# Substitutions in a minibinder against an NAD-binding protein

The target is an NAD-binding protein from uncultured Faecalibaculum sp.

Target sequence: MKLNTKHRQQPQAGASSRLQNKNVLILGCGHMGALLARSISEQGGWVTVIDRNPDAFTRLPASFSGSVMEEDGMPIQMLEEAGAGSARALAAVTDDEDVNIMWALMARILYDIPVVLCRIKEEALQEIVEDRGIECICPVQLGTETMLNRLEASL

Starting binder: MTEAEKKFVRIILWFVKQGYVIGDPNGLSEKLKDLIREMFSGLPDKVREAVIKQIEEEGLDFDLD

Folding the sequences together gives this model.
């Protein structure tokens, strides 16, 4: 009788994540925020996701091990309650560019969070915001450039 | 003002309004004033003047100086 032994592959060895044991705040649990939160949690980060609409948290998988927080008060108080005083990063990724910039500025300037990412819509704001130590990401610009490159390569 | 400067004025005014609503446990209003002062860094004086004008027009009790 032959024993059917499944060897269990260890997780990919040598994959060390700088996210491990880091406190990360995410403002916005839309599609981008939920994907980011899941990815960070899977890499061992301590994630708190903040959204004013508690129904947005249904985008998180059942295996999500981080925390969620409904934004039901003043933004500065919510940021304090979310643990901004000990956070290593904040990513502001709502659909509202103004909200993203407001939270990113508070995170960087009031709480001295060392890594602050901000989703923006308009490149014109990028220089002003980045001068304050915030990294801006414009997904529409990145996506548009990618699509244009694919069109040029395929036509 | 450029469109980016106009939007930045709106953001500064949002912080002004937060300081107007928030009580001052543990010096939070002073932290907001410091943030607002830092937001003017490197911007033309016309941006600060626009914020001051809007504070006066909206009747906000907030002193930037």
């Amino acid at each position: 009788m032959k024993l059917n032994t499944k060897h269990r592959q260890q997780p990919q060895a040598g994959a060390s994540s700088r996210l491990q044991n880091k406190n990360v705040l995410i403002l916005g649990c839309g599609h981008m925020g939920a994907l980011l939160a899941r990815s960070i949690s899977e890499q061992g980060g301590w994630v708190t996701v903040i959204d004013r609409n508690p129904d947005a948290f249904t985008r998180l998988p059942a295996s999500f091990s981080g925390s969620v927080m409904e934004e039901d008060g003043m933004p500065i108080q919510m940021l304090e309650e979310a643990g901004a005083g000990s956070a290593r990063a904040l990513a502001a990724v709502t659909d509202d560019e103004d909200v993203n910039i407001m939270w990113a500025l508070m995170a960087r300037i009031l709480y001295d969070i060392p890594v602050v990412l901000c989703r923006i819509k308009e490149e014109a704001l990028q220089e002003i915001v980045e001068d304050r130590g915030i990294e801006c990401i414009c997904p529409v610009q990145l996506g548009t450039e990618t699509m244009l490159n694919r069109l040029e390569a395929s036509l | 003002m450029t469109e980016a400067e106009k939007k930045f004025v709106r953001i500064i005014l949002w912080f002004v309004k937060q300081g107007y609503v928030i009580g001052d446990p543990n010096g939070l209003s002073e932290k907001l004033k410091d943030l607002i002062r830092e937001m003017f860094s490197g911007l033309p004086d016309k941006v600060r003047e626009a914020v001051i004008k809007q504070i006066e027009e909206e009747g906000l009790d907030f002193d930037l100086d």

All structures and outcomes here are computed rather than measured, and real binding may differ.

## Round 1: Lys7→Ile/Phe8→Ser/Glu38→Arg

Lys7→Ile/Phe8→Ser/Glu38→Arg underperforms the starting design in silico. Originally, binder Lys7 forms salt bridges with target Glu97 and Asp98, Phe8 rests against target Ile128 and Arg132, and Glu38 meets target Ile109. The variant cannot be placed reliably, plausibly because it loses both a complementary charge and an aromatic surface. The starting design remains the incumbent.

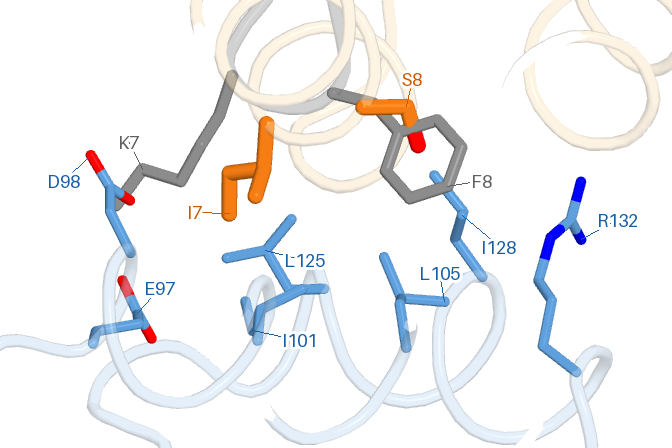
Lys7→Ile/Phe8→Ser overlaid on the incumbent's pose near target Glu97, Asp98 and Ile128, with old side chains gray, new ones orange and target residues blue. The close-ups each come from a single predicted structure, whose polar contacts are dashed; the discussion ignores those that don't recur across predictions.

## Round 2: Ala4→Phe/Arg10→Asn/Glu38→Asn

Predicted binding is weaker with Ala4→Phe/Arg10→Asn/Glu38→Asn. In the incumbent's first helix, Ala4 lies against target Ala124 and Leu125, while Arg10 pairs with target Asp98. The new contacts are uncertain, but phenylalanine may crowd its neighbors, and asparagine cannot supply arginine's charge.

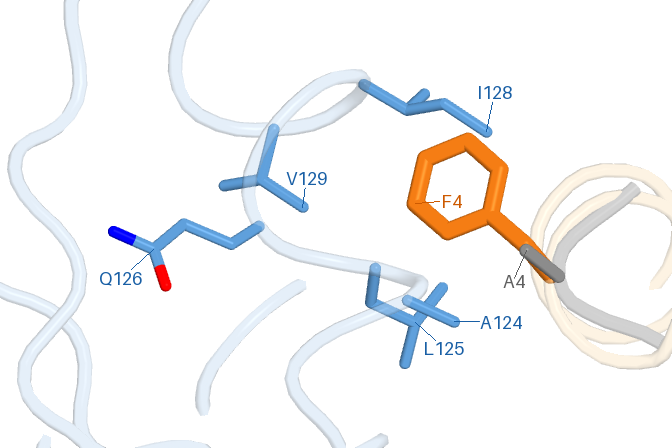
Ala4→Phe superimposed on the incumbent's pose beside target Ala124 and Leu125.

## Round 3: Ile22→Val/Leu32→Lys/Leu43→Ser

Ile22→Val/Leu32→Lys/Leu43→Ser is computed to be unfavorable. Binder loop residue Ile22 contacts target Ile76, whereas Leu32 and Leu43 only graze the target. No dependable complex emerges. Valine shortens the loop's reach, and polar replacements for the leucines might disturb the binder's own fold.

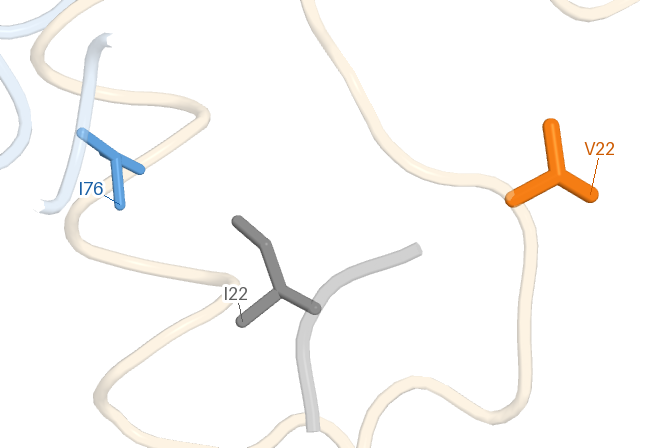
Ile22→Val overlaid on the incumbent's pose next to target Ile76.

## Round 4: Trp14→Met/Phe15→Leu/Gln18→Val

Trp14→Met/Phe15→Leu/Gln18→Val, all in the first helix, greatly outperforms the starting design in silico and becomes the incumbent. Binder Trp14 contacts target Pro75 and Met102; its replacement meets Asp98, Val99 and Met102. Leu15 keeps phenylalanine's contacts with target Met102 and Met106 but gives up Leu105. Where Gln18 only brushes target Met74, Val18 settles against Pro75, Ile76 and Met106.

Aliphatic side chains may fit this largely nonpolar patch better, although no substitution can be credited alone. Elsewhere, binder Glu38 gains a salt bridge to target Arg132, which Phe8 no longer touches, and binder Leu28 replaces Leu35 against target Leu110.

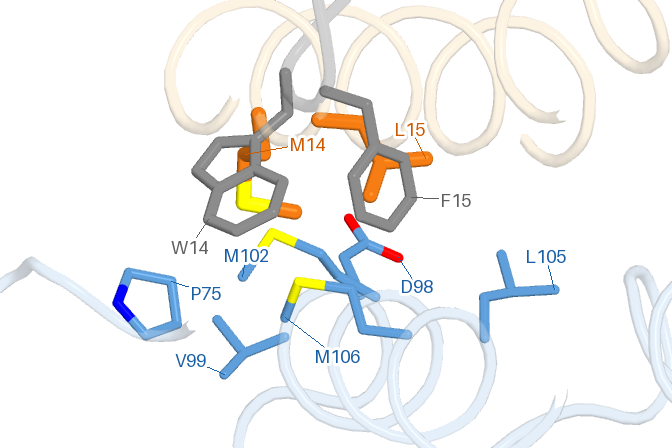
Trp14→Met/Phe15→Leu among target Pro75, Val99, Met102 and Met106.

## Round 5: Lys7→Arg/Leu32→Ile/Leu35→His

Lys7→Arg/Leu32→Ile/Leu35→His is predicted to be severely damaging. In the incumbent's second helix, Leu32 contacts target Leu110 and Leu35 contacts target Ile109. The variant's placement is unresolved. Since arginine preserves the charge facing target Glu97 and Asp98, disrupted leucine packing seems the likelier cause.

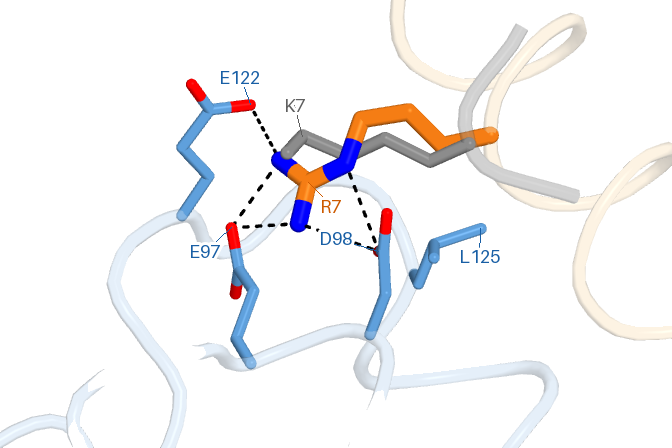
Lys7→Arg near target Glu97, Asp98 and Glu122.

## Round 6: Met14→Tyr/Leu32→Ile/Glu38→Trp

With Met14→Tyr/Leu32→Ile/Glu38→Trp, predicted binding is much weaker. Tryptophan cannot keep binder Glu38's salt bridge to target Arg132, and a rigid tyrosine may fit poorly where Met14 meets target Val99 and Met102. Binder position 32 also changes shape. Without a trustworthy pose, these explanations remain tentative.

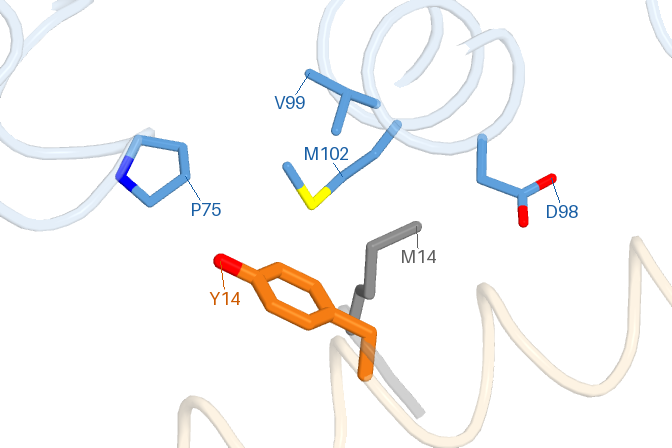
Met14→Tyr beside target Asp98, Val99 and Met102.

## Round 7: Asn26→Thr/Leu35→Phe/Glu38→Lys

Asn26→Thr/Leu35→Phe/Glu38→Lys underperforms by a wide margin in silico, leaving the binding geometry uncertain. Binder loop residue Asn26 has no persistent target contact to lose. Phenylalanine may be too bulky against target Ile109, and lysine could turn attraction to target Arg132 into repulsion.

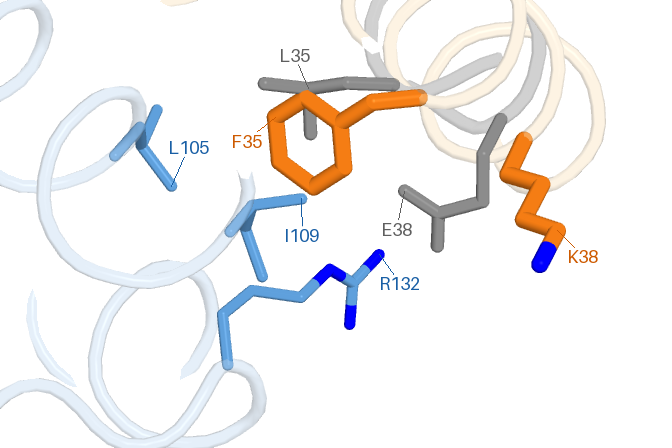
Leu35→Phe/Glu38→Lys with target Leu105, Ile109 and Arg132.

## Round 8: Ala4→Leu/Leu35→Gln/Met39→Phe

Ala4→Leu/Leu35→Gln/Met39→Phe is computed to be highly unfavorable. The original binder residues touch target Ala124, Ile109 and Leu105, respectively; their replacements cannot be located with confidence. Glutamine brings a polar amide to a hydrophobic contact, while the other substitutions add bulk that may not fit.

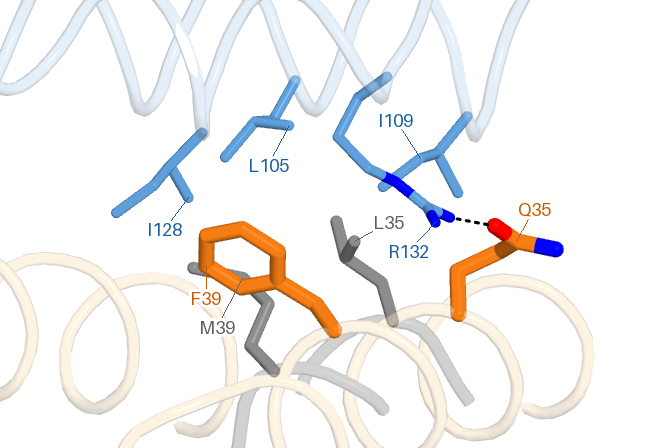
Leu35→Gln/Met39→Phe near target Leu105 and Ile109.

## Round 9: Phe8→Met/Leu28→Lys/Met39→Leu

Predicted binding is stronger with Phe8→Met/Leu28→Lys/Met39→Leu, and all three are carried forward. Binder position 8 shifts from target Ile128 to Leu125. Lys28 retains leucine's contacts with target Leu110 and Tyr111, presumably through its hydrocarbon stem, while Leu39 only skims target Leu105 and Arg132.

These local changes do not readily explain the gain. New packing elsewhere may contribute: binder Ala4, Val21 and Leu35 now reach target Leu125, Met74 and Leu105, respectively.

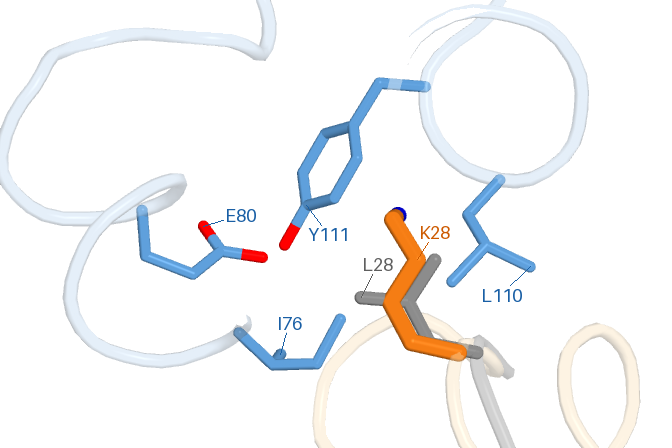
Leu28→Lys among target Ile76, Glu80, Leu110 and Tyr111.

## Round 10: Ala4→Tyr/Ile11→Gly/Lys28→Asn

Ala4→Tyr/Ile11→Gly/Lys28→Asn is predicted to be very damaging and yields no reliable complex. Glycine removes the binder side chain lying against target Asp98 and Ile101 and may destabilize the first helix. Tyrosine could crowd target Ala124, and asparagine offers less nonpolar surface to target Leu110 and Tyr111.

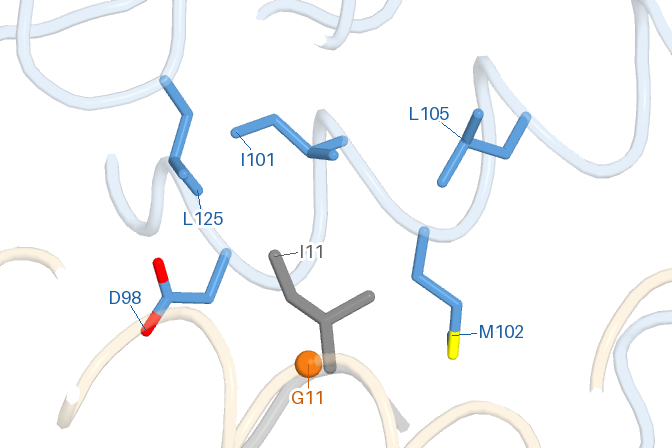
Ile11→Gly superimposed on the incumbent's pose near target Asp98 and Ile101.

## Round 11: Asn26→Asp/Glu38→Asp/Glu49→Ala

Asn26→Asp/Glu38→Asp/Glu49→Ala is predicted to be tolerated, with essentially no change, so the incumbent stays. Binder Asp38 preserves the salt bridge to target Arg132, suggesting that a shorter acid suffices. Neither Asp26 nor third-helix Ala49 steadily contacts the target. Binder Leu39 gains packing against target Arg132, while binder Arg10 loses its salt bridge to target Asp96 and its packing against Asp98.

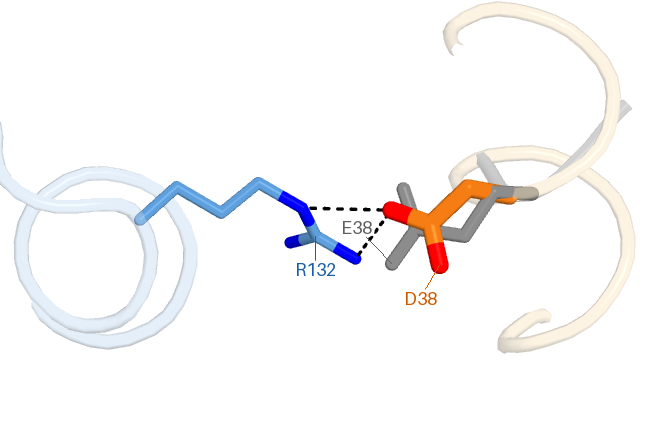
Glu38→Asp beside target Arg132.

## Round 12: Leu15→His/Glu38→Asp/Leu39→Arg

Predicted binding is far weaker for Leu15→His/Glu38→Asp/Leu39→Arg, whose orientation is undetermined. The earlier tolerance of Asp38 points toward the other substitutions. Histidine adds polarity where binder Leu15 meets target Met102 and Met106, and Arg39 may repel target Arg132.

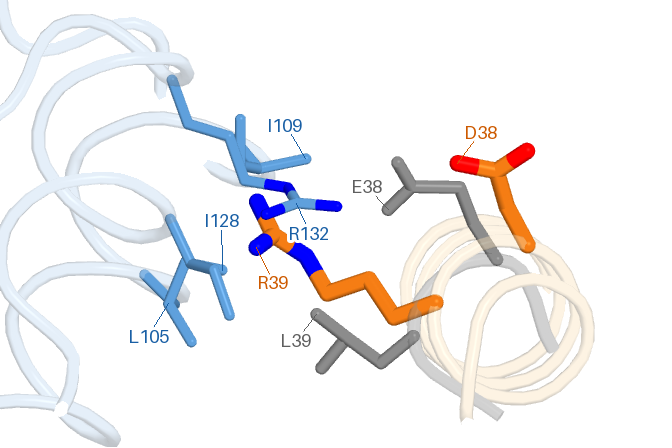
Glu38→Asp/Leu39→Arg overlaid on the incumbent's pose near target Leu105 and Arg132.

## Round 13: Met8→Phe/Leu32→Met/Leu39→Tyr

In silico, Met8→Phe/Leu32→Met/Leu39→Tyr underperforms sharply, with no credible docking arrangement. Phe8 occurs in earlier incumbents, so suspicion falls more on its companions. Methionine may alter packing against target Leu110, and tyrosine may be too large beside target Leu105 and Arg132.

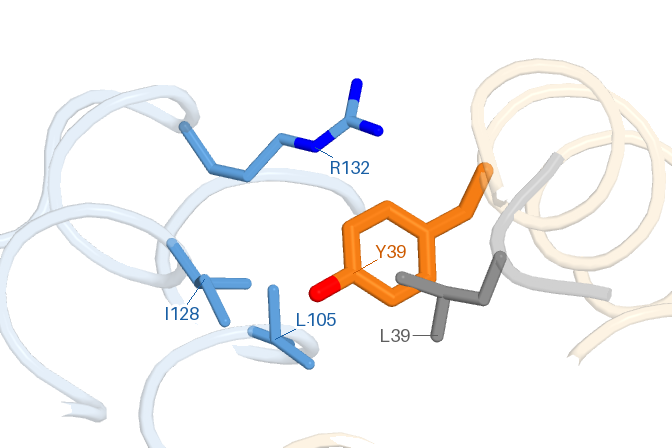
Leu39→Tyr with target Leu105, Ile128 and Arg132.

## Round 14: Lys7→Arg/Pro25→Asn/Lys28→Ile

Lys7→Arg/Pro25→Asn/Lys28→Ile is predicted to be advantageous and becomes the incumbent. Binder Arg7 keeps the salt bridges to target Glu97 and Asp98 and adds Glu122, plausibly through its broader guanidinium group. Ile28 retains target Leu110 and Tyr111 and extends the hydrophobic packing to Ile76. Binder loop position 25 makes no steady target contact before or after.

The gain cannot be assigned to one substitution. It comes despite binder Ala4 leaving target Ala124 and Leu125, and binder Lys31 losing its salt bridge to target Asp112.

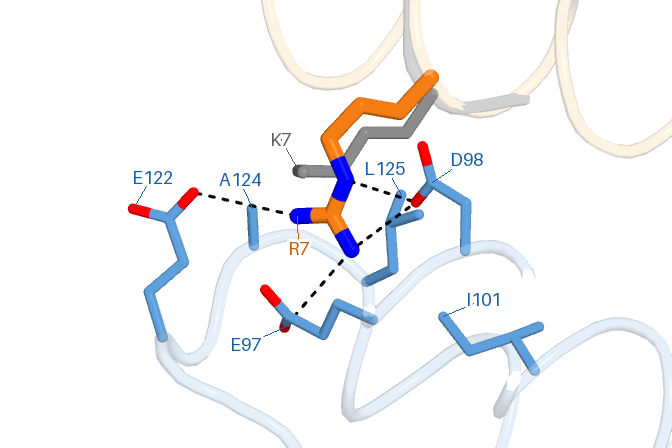
Lys7→Arg among target Glu97, Asp98, Glu122 and Leu125.

## Round 15: Arg7→Lys/Leu32→Ile/Leu35→Tyr

Arg7→Lys/Leu32→Ile/Leu35→Tyr is computed to be strongly unfavorable, and its interface is unresolved. Lysine may forfeit the pairing with target Glu122, but earlier incumbents accommodate it. Disturbed packing of the binder's second helix against target Leu105, Ile109 and Leu110 would better explain so large a loss.

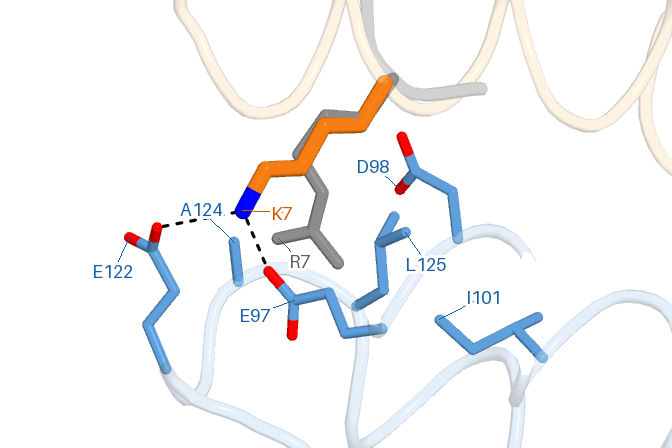
Arg7→Lys near target Glu97, Asp98 and Glu122.

## Round 16: Met8→Lys/Leu35→His/Glu38→Asp

Met8→Lys/Leu35→His/Glu38→Asp gives much weaker predicted binding and no well-defined pose. Lysine introduces charge where binder Met8 contacts target Leu125, and histidine replaces the leucine facing target Leu105 and Ile109. Lost hydrophobic packing seems a likelier cause than the previously tolerated Asp38.

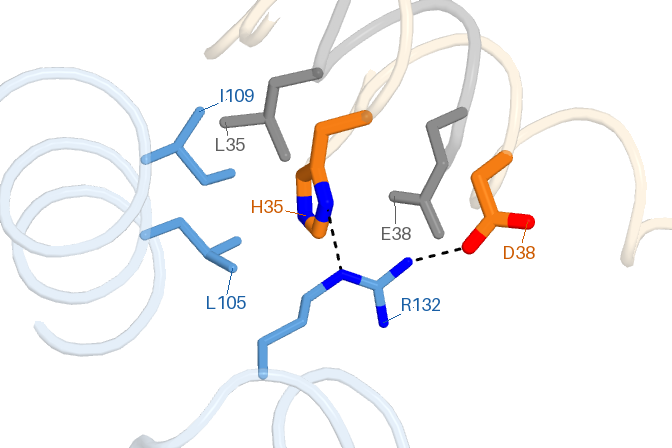
Leu35→His/Glu38→Asp beside target Leu105, Ile109 and Arg132.

## Final design and predicted preferences

The best design combines the substitutions of rounds 4, 9 and 14. It far outperforms the start in silico, and its interface is confidently predicted.

Final binder: MTEAEKRMVRIILMLVKVGYVIGDNNGISEKLKDLIRELFSGLPDKVREAVIKQIEEEGLDFDLD

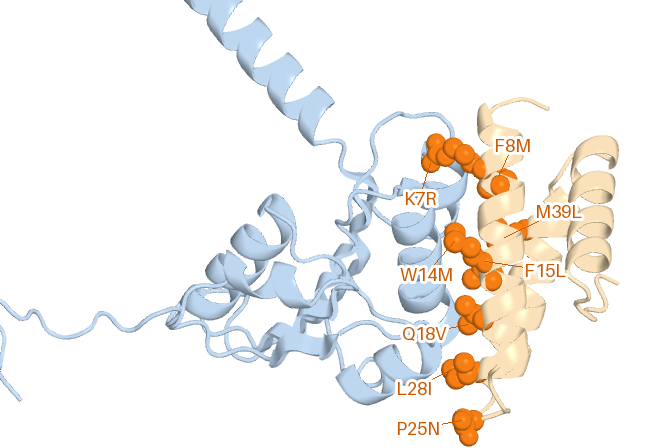
The final complex, with the target pale blue, the binder pale orange and side chains that differ from the start as orange spheres.

The predictions favor an aliphatic center flanked by complementary charges. On the binder's first helix, Ile11, Met14, Leu15 and Val18 cover the target surface around Pro75, Ile101, Met102 and Met106, while Met8 meets target Leu125. Binder Ile22, Ile28, Leu32 and Leu35 continue the packing across target Ile76, Leu105, Ile109, Leu110 and Tyr111. Arginines at binder positions 7 and 10 suit the target's acidic cluster of Asp96, Glu97, Asp98 and Glu122, and either acid at position 38 pairs with target Arg132.

The predictions also favor keeping binder Leu32 and Leu35, since every variant replacing either underperforms. They disfavor designs with bulky residues at position 4, polar residues at 8 or 15, glycine at 11, positive charge at 38, and aromatics or arginine at 39. Because the substitutions are always tested in groups, each of these positional preferences remains an inference.